User: My target is DarP, a ribosome maturation protein from Gammaproteobacteria, and I have a 66-residue minibinder for it. What is the site like?

Target: MSDADTPGQPQEELPSKSQAKREMQDLRELAAALAALPEERIHQLPASSALIEGLLEVRHLPDGDPRRRQTLYLGRQILEEDEQALRRAVAGQTAGTPEHTRRLHMAERWRERLIHEGKPALTEFMDRYPQTDVQHLRQLIRNAARQSDSGDRNSPRRRLYRYLRERIDEGEQL

Starting binder: NPTLEELAKSYDYMFRRWEKRLRRYQASGDPGDRATLLNAMENVAGILADLIRDYIAQDARDRAAA

Structure prediction before any mutation:
Amino acid sequence: MSDADTPGQPQEELPSKSQAKREMQDLRELAAALAALPEERIHQLPASSALIEGLLEVRHLPDGDPRRRQTLYLGRQILEEDEQALRRAVAGQTAGTPEHTRRLHMAERWRERLIHEGKPALTEFMDRYPQTDVQHLRQLIRNAARQSDSGDRNSPRRRLYRYLRERIDEGEQL
Amino acid sequence: NPTLEELAKSYDYMFRRWEKRLRRYQASGDPGDRATLLNAMENVAGILADLIRDYIAQDARDRAAA
Repeated sequence: MSDADTPGQPQEELPSKSQAKREMQDLRELAAALAALPEERIHQLPASSALIEGLLEVRHLPDGDPRRRQTLYLGRQILEEDEQALRRAVAGQTAGTPEHTRRLHMAERWRERLIHEGKPALTEFMDRYPQTDVQHLRQLIRNAARQSDSGDRNSPRRRLYRYLRERIDEGEQL
Repeated sequence: NPTLEELAKSYDYMFRRWEKRLRRYQASGDPGDRATLLNAMENVAGILADLIRDYIAQDARDRAAA
């Protein structure tokens, strides 16, 4: 009962099953809102081509369970995207830029390199983004290397991707 | 509740999306393209299942009326 306050350093804790469901419902609702945008706005989203294509397809699915299932799928895909940029786009405040999209793809490429190439990729990443917690990154890589492509929000591959995105975004801000 | 015509239009659209994704994956071999292909396949299969279910129900009603 008494773990509402984490000690001194905030850390990402594994959410309870109830928290995970609420977070996934929030992501599904975001996907539905994105899919409801005008087509021109969807094309301009700061998102992967795969997410954009999926969002454009939602309006062509039968209303009801098919749309609900597809928005759930797309909500899971948002875990590999810049969620806050997408939320701003729904609010009408941001259009995507080519630079933002390149950074998303860079994080995907780094994930695959770190999983498959091992230490040379890790050394190169640390040289480029020295603010990175190497112990934490090593653990994320280990977990992602063991995981098949299953699971939802907390899959090891998605956790690794999000961490890389954050480090790249921080390292490229001035 | 979608009509049979609406389901058929959705099926046609999603089948074309599946075909496009199949060609893309065959050319690239990329895991990301495979994932979008599998998603399209699931959508096509789901709509087809709905079509079949609705046709079976309609056929049963038509037979009972004869």

Model: The site is mostly helical, with acidic Glu53 and Glu57, then His60, a loop bearing Leu61 and Pro62, and a stretch presenting Arg69, Gln70 and Tyr73. The binder faces it with two helices. Every structure and binding outcome here is computed, with nothing measured.

User: In the binder, Arg17 forms a salt bridge with target Glu57, and Glu42 with target Arg69. What would you anticipate from R17Y+E42H?

Model: A large decline in predicted binding. The variant has no reliable pose. Losing a charge pair from each helix is the likely cause, though the two changes can't be weighed separately.

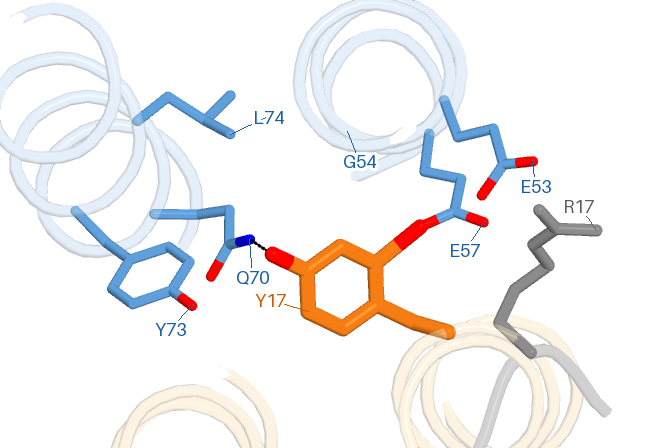
R17Y, with the old side chain gray, the new one orange, and target residues including Glu53, Glu57 and Tyr73 blue. Each close-up shows one of several predicted models, with close polar atoms joined by dashes; the text follows the consensus of the predictions, so the two can differ.

User: Binder Tyr13, on the first helix, rests against target Glu57 and His60. What is the expected effect of Y13Q?

Model: It is expected to diminish binding sharply. No dependable complex emerges. Glutamine probably can't replace the broad surface that the ring lays against those residues.

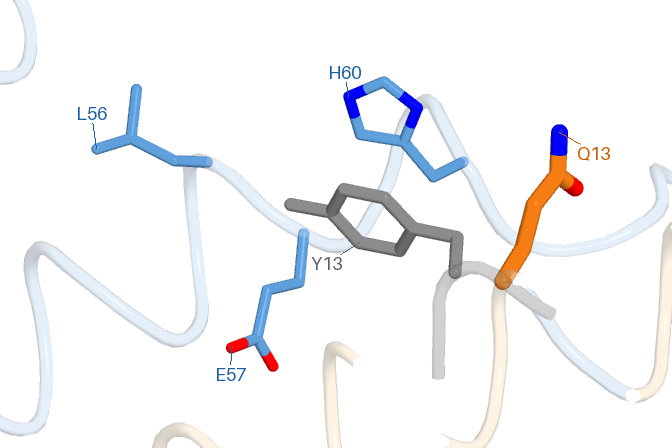
Y13Q laid onto the parent's pose, beside target Leu56, Glu57 and His60.

User: Further along that helix, Arg24 pairs with target Glu53. Is the effect of R24I on affinity positive, negative or null?

Model: Negative, by prediction. The binder's placement becomes uncertain. Isoleucine is shorter and uncharged, so the lost salt bridge is a plausible explanation.

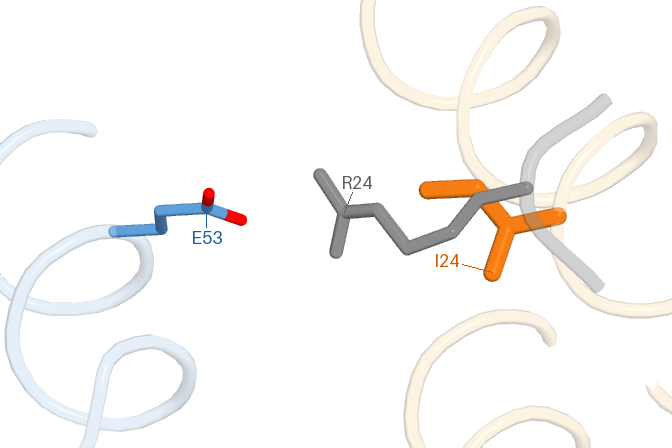
R24I near target Glu53.

User: Back to binder Tyr13 and its contacts with target Glu57 and His60. With Y13N, does the binder hold on any differently?

Model: Yes, it is predicted to lose some hold. There is no trustworthy pose to inspect, but a second polar amide falling short suggests that the ring's packing matters.

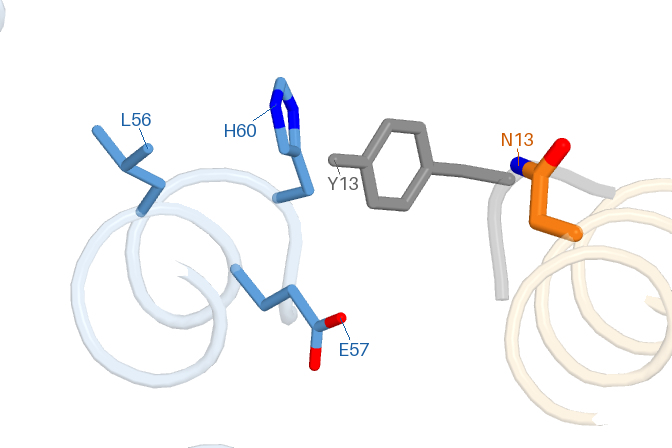
Y13N with target Leu56, Glu57 and His60.

User: Binder Ser10 hydrogen-bonds to the target's His60 backbone and touches Pro62. Binder Asn43 touches target Leu61 and hydrogen-bonds to Arg69 and Gln70. If I introduce S10E+N43T, does binding go down?

Model: Yes, predicted binding drops steeply. The variant finds no convincing position. Glutamate lacks serine's hydroxyl donor, and threonine lacks the reach of asparagine's amide, so either change could break hydrogen bonds.

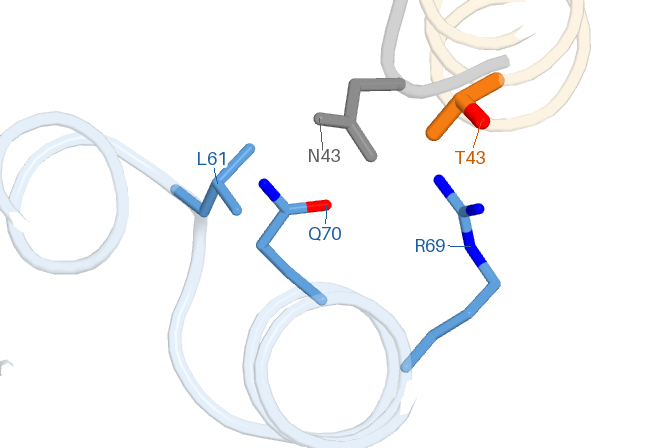
N43T overlaid on the parent's pose, with target Leu61, Arg69 and Gln70.

User: Ile47, on the binder's second helix, lies against target Pro62. What outcome would you anticipate for I47K?

Model: A large computed decline, with no settled pose. Lysine probably fits poorly because it brings a charge to a nonpolar contact, with the target's positive Arg69 nearby.

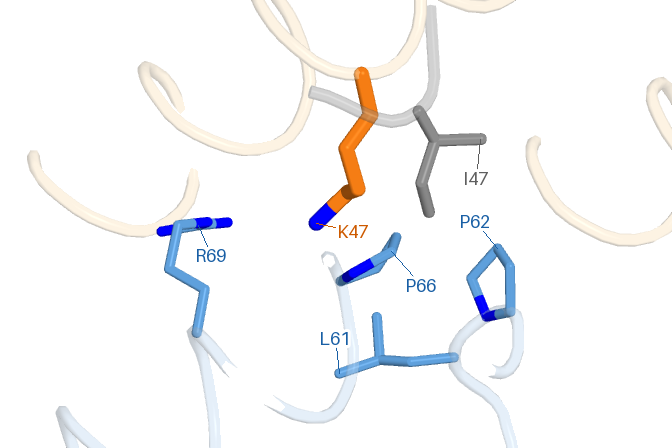
I47K placed on the parent's pose, among target Leu61, Pro62, Pro66 and Arg69.

User: Binder Asn43 sits among target Leu61, Arg69 and Gln70. In short, what should N43Y do?

Model: It is expected to weaken binding greatly. The complex is too uncertain to show new contacts. A bulky ring seems unlikely to reproduce the compact amide's hydrogen bonds.

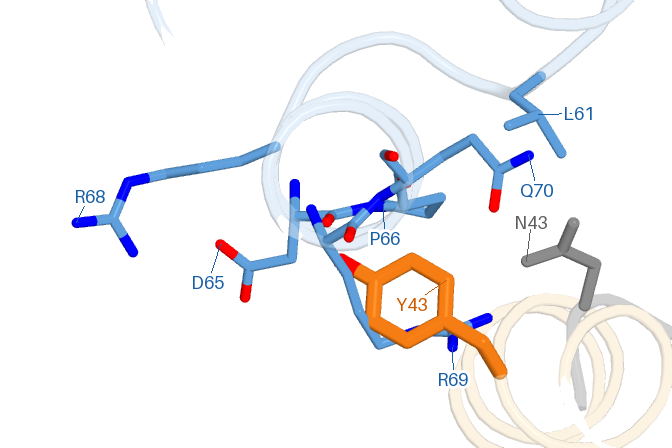
N43Y laid onto the parent's pose, with target residues including Leu61, Arg69 and Gln70.

User: Binder Tyr13 touches target Glu57 and His60, while binder Arg21 bridges to Glu53 and Glu57. Is Y13M+R21Y positive, negative or null for affinity?

Model: The modelled effect is negative. Met13 keeps both contacts and adds target Leu61, but Tyr21 only grazes target Ala50. The binder shifts: its Asn43 and Ile47 gain packing, while its Leu7 and Ser10 leave target Pro62. The lost salt bridges may outweigh the gains, although neither change is isolated.

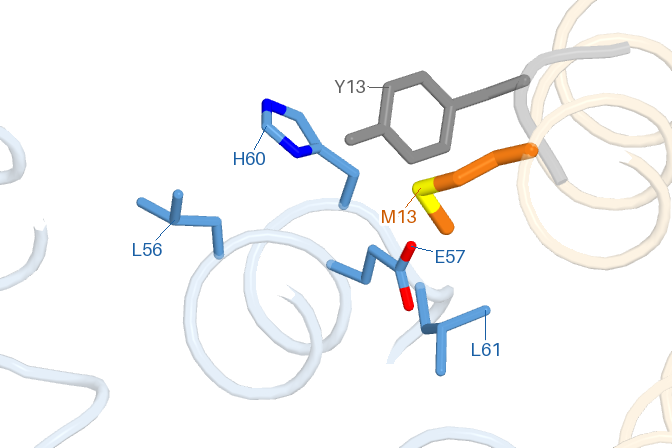
Y13M beside target Leu56, Glu57, His60 and Leu61.

User: On the binder's second helix, Asn39 hydrogen-bonds to target Gln70 and leans on Tyr73. Does swapping in N39V alter the hold?

Model: Yes, the predicted hold is much weaker, and no clear pose remains. Valine's side chain can't make that hydrogen bond, and its branched shape is a poor fit for helices. Either could contribute.

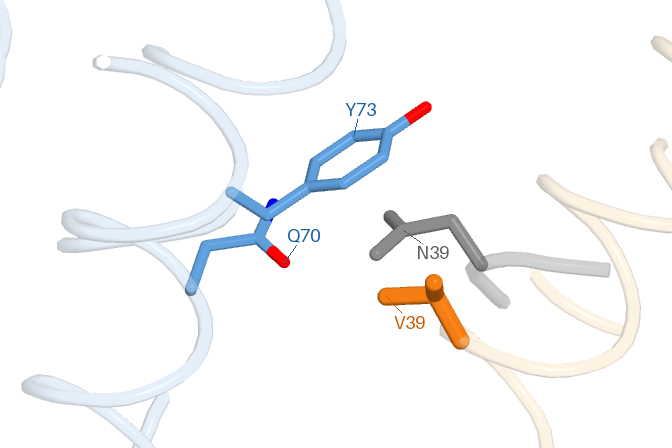
N39V next to target Gln70 and Tyr73.

User: Binder Glu6, on the first helix, has no consistent target contact, and binder Ile47 touches target Pro62. So with E6Q+I47V, does binding go down?

Model: No, it is predicted to go up, and this variant becomes the parent sequence. Gln6 still has no regular partner, and Val47 stays on Pro62. Binder Met14 gains packing with target His60, and binder Asn43 with Gln70, while binder Ser10 loses its touch on Pro62. A smaller nonpolar residue may let the helices settle better, but Gln6 could share the credit.

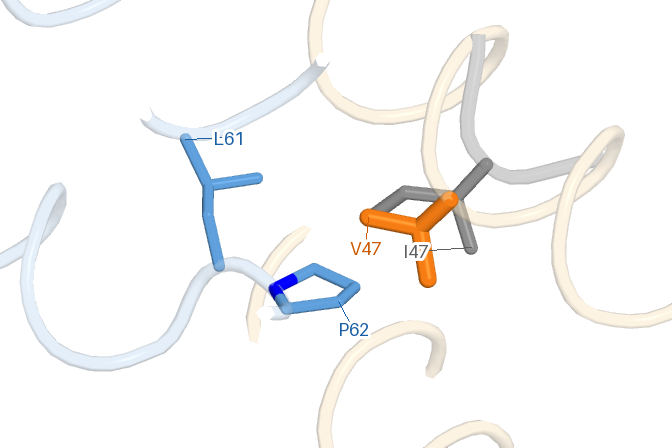
I47V by target Leu61 and Pro62.

User: Ala40, on the binder's second helix, makes no lasting contact with the target. What would you anticipate from adding A40E?

Model: A large predicted improvement, so the change joins the parent sequence. Glu40 only brushes target Ala50 and Tyr73, but the pose moves. Binder Arg17 gains a salt bridge to target Glu53, binder Asn43 meets Tyr73, and the backbone of binder Gly46 hydrogen-bonds to Arg69. Some contacts go, including binder Asn39's bond to Gln70. The benefit may come from this repositioning, since Glu40's own contacts don't explain it.

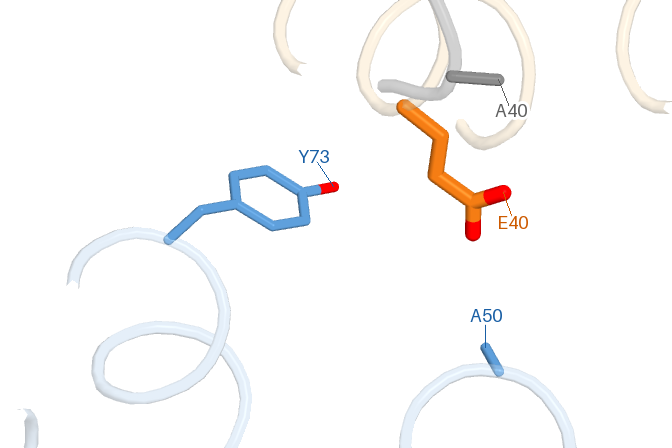
A40E near target Ala50 and Tyr73, with the old binder laid onto the new pose.

User: Binder Arg24 still pairs with target Glu53, and Glu40 skims target Ala50 and Tyr73. What is the expected effect of R24H+E40L?

Model: It is expected to diminish binding substantially. Leu40 packs against Tyr73, but His24 has no stable partner. The missing salt bridge is the likelier culprit, though this pair alone can't establish that.

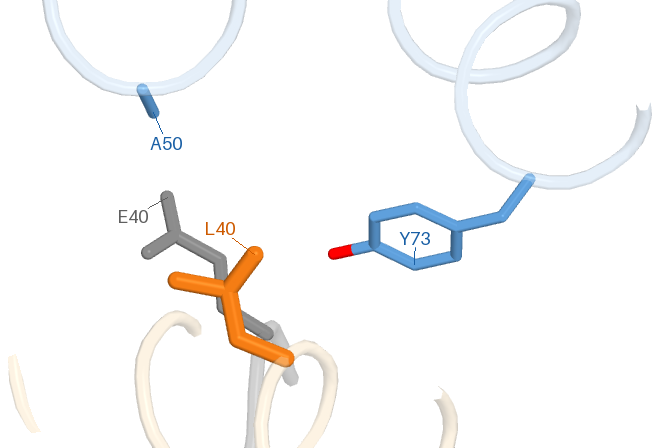
E40L with target Ala50 and Tyr73.

User: Binder Arg17 now bridges target Glu53 and Glu57, and binder Gly46 bonds through its backbone to target Arg69. Is R17Q+G46L positive, negative or null?

Model: Strongly negative for predicted affinity. Gln17 touches Glu57 but forms neither salt bridge, and Leu46 lies against Arg69 without the hydrogen bond. Among other adjustments, binder Arg53 approaches the like-charged Arg69. Poorer charge pairing probably contributes, but the blame can't be divided between the changes.

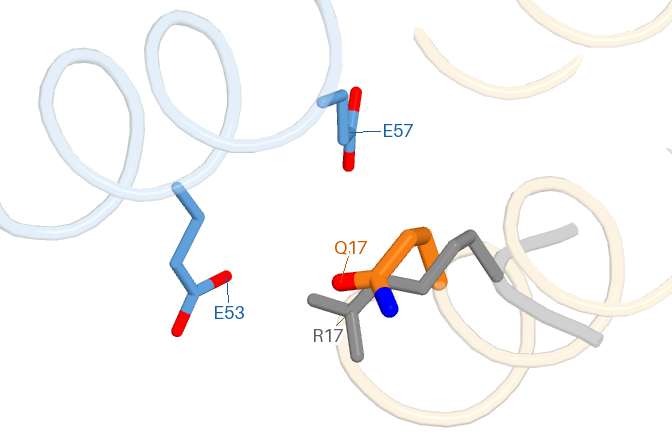
R17Q facing target Glu53 and Glu57.

User: Binder Tyr13 covers target Glu57 and His60, a turn from Arg17 and its salt bridges. Does Y13K+R17Y hold on any differently?

Model: Yes, its modelled grip is far weaker, with no credible pose. The helix still offers a ring and a positive charge, which suggests that their exact positions matter.

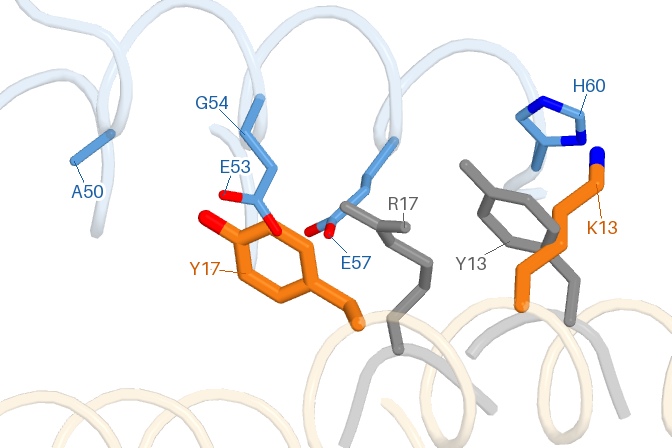
Y13K+R17Y overlaid on the parent's pose, with target residues including Glu53, Glu57 and His60.

User: Pro31 starts the binder's second helix and has no persistent target contact, while binder Asp54 touches target Pro66. If I introduce P31S+D54S, does binding go down?

Model: Yes, it falls a long way in the prediction, leaving the placement unresolved. Proline may steady the start of the helix, and Asp54 may support the interface's edge, but the contacts don't readily explain so large a loss.

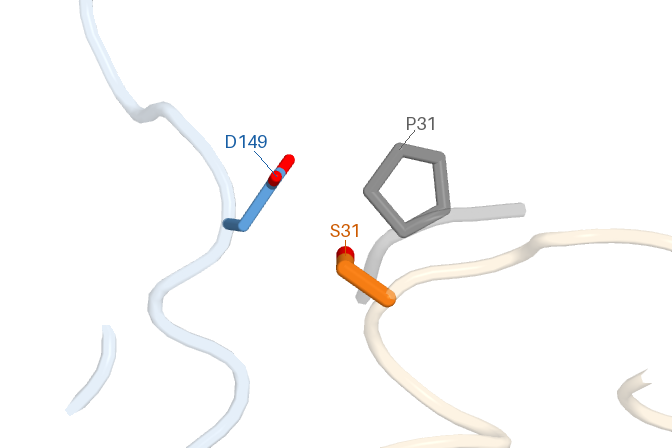
P31S placed on the parent's pose, with target Asp149.

User: And R24H alone, at the binder arginine that pairs with target Glu53? What would you anticipate?

Model: A large decline in expected binding. His24 makes no regular contact, binder Pro2 leaves target Pro62, and binder Arg53 nears target Arg69. New contacts from binder Leu51 and Asp54 apparently don't compensate. Histidine is probably too short and too weakly charged to replace arginine. This change suffices for a large loss, so the effect of E40L in the earlier pair remains open.

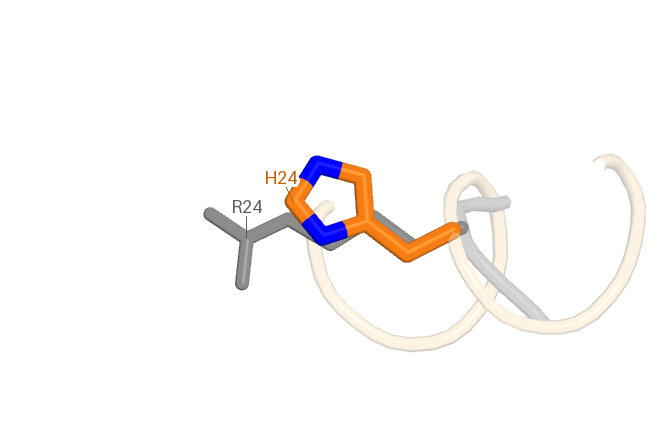
R24H with the old binder laid onto the new pose and no target residue close enough to draw.

User: Which design comes out best overall?

Model: The one carrying E6Q+A40E+I47V. It is predicted to bind far better than the start, with a confidently modelled interface.

Final binder: NPTLEQLAKSYDYMFRRWEKRLRRYQASGDPGDRATLLNEMENVAGVLADLIRDYIAQDARDRAAA

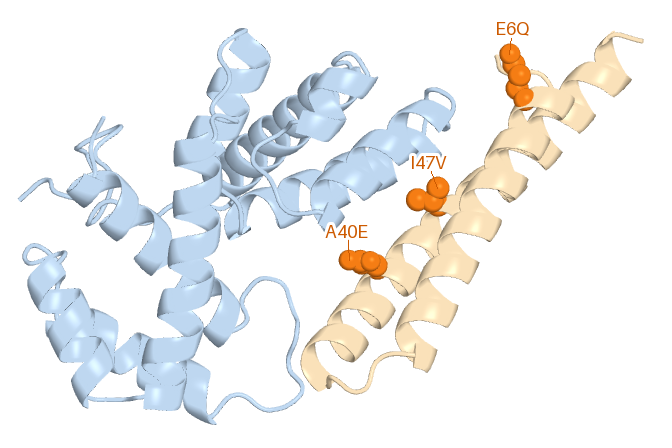
The whole final complex, with the target pale blue, the binder pale orange and the side chains that differ from the start as orange spheres.

User: What does this target want from a binder?

Model: On the binder's first helix, the predictions favor long, positive side chains at 17, 21 and 24, facing target Glu53 and Glu57. The evidence is cleanest for Arg24, the only one changed alone. They also favor tyrosine at 13 against target Glu57 and His60, flanked by the hydrogen-bonding Ser10 and nonpolar Met14.

On the second helix, they favor a compact amide at 43 for target Gln70, and a modest nonpolar residue at 47, where valine finally rests on target Leu61, Arg69 and Gln70. Binder Gly46 and Asp50 engage target Arg69 through a backbone hydrogen bond and a salt bridge, while binder Leu51 and Asp54 cover target Pro66. Glutamate is favored over alanine at 40, apparently through its effect on the pose.

The predictions argue against removing the arginines' charge, trading Tyr13 for a polar amide, or putting a bulky ring at 43 or lysine at 47. Valine at 39 is also disfavored, at least in the starting pose. In these variants, extra packing never makes up for a lost salt bridge in predicted binding.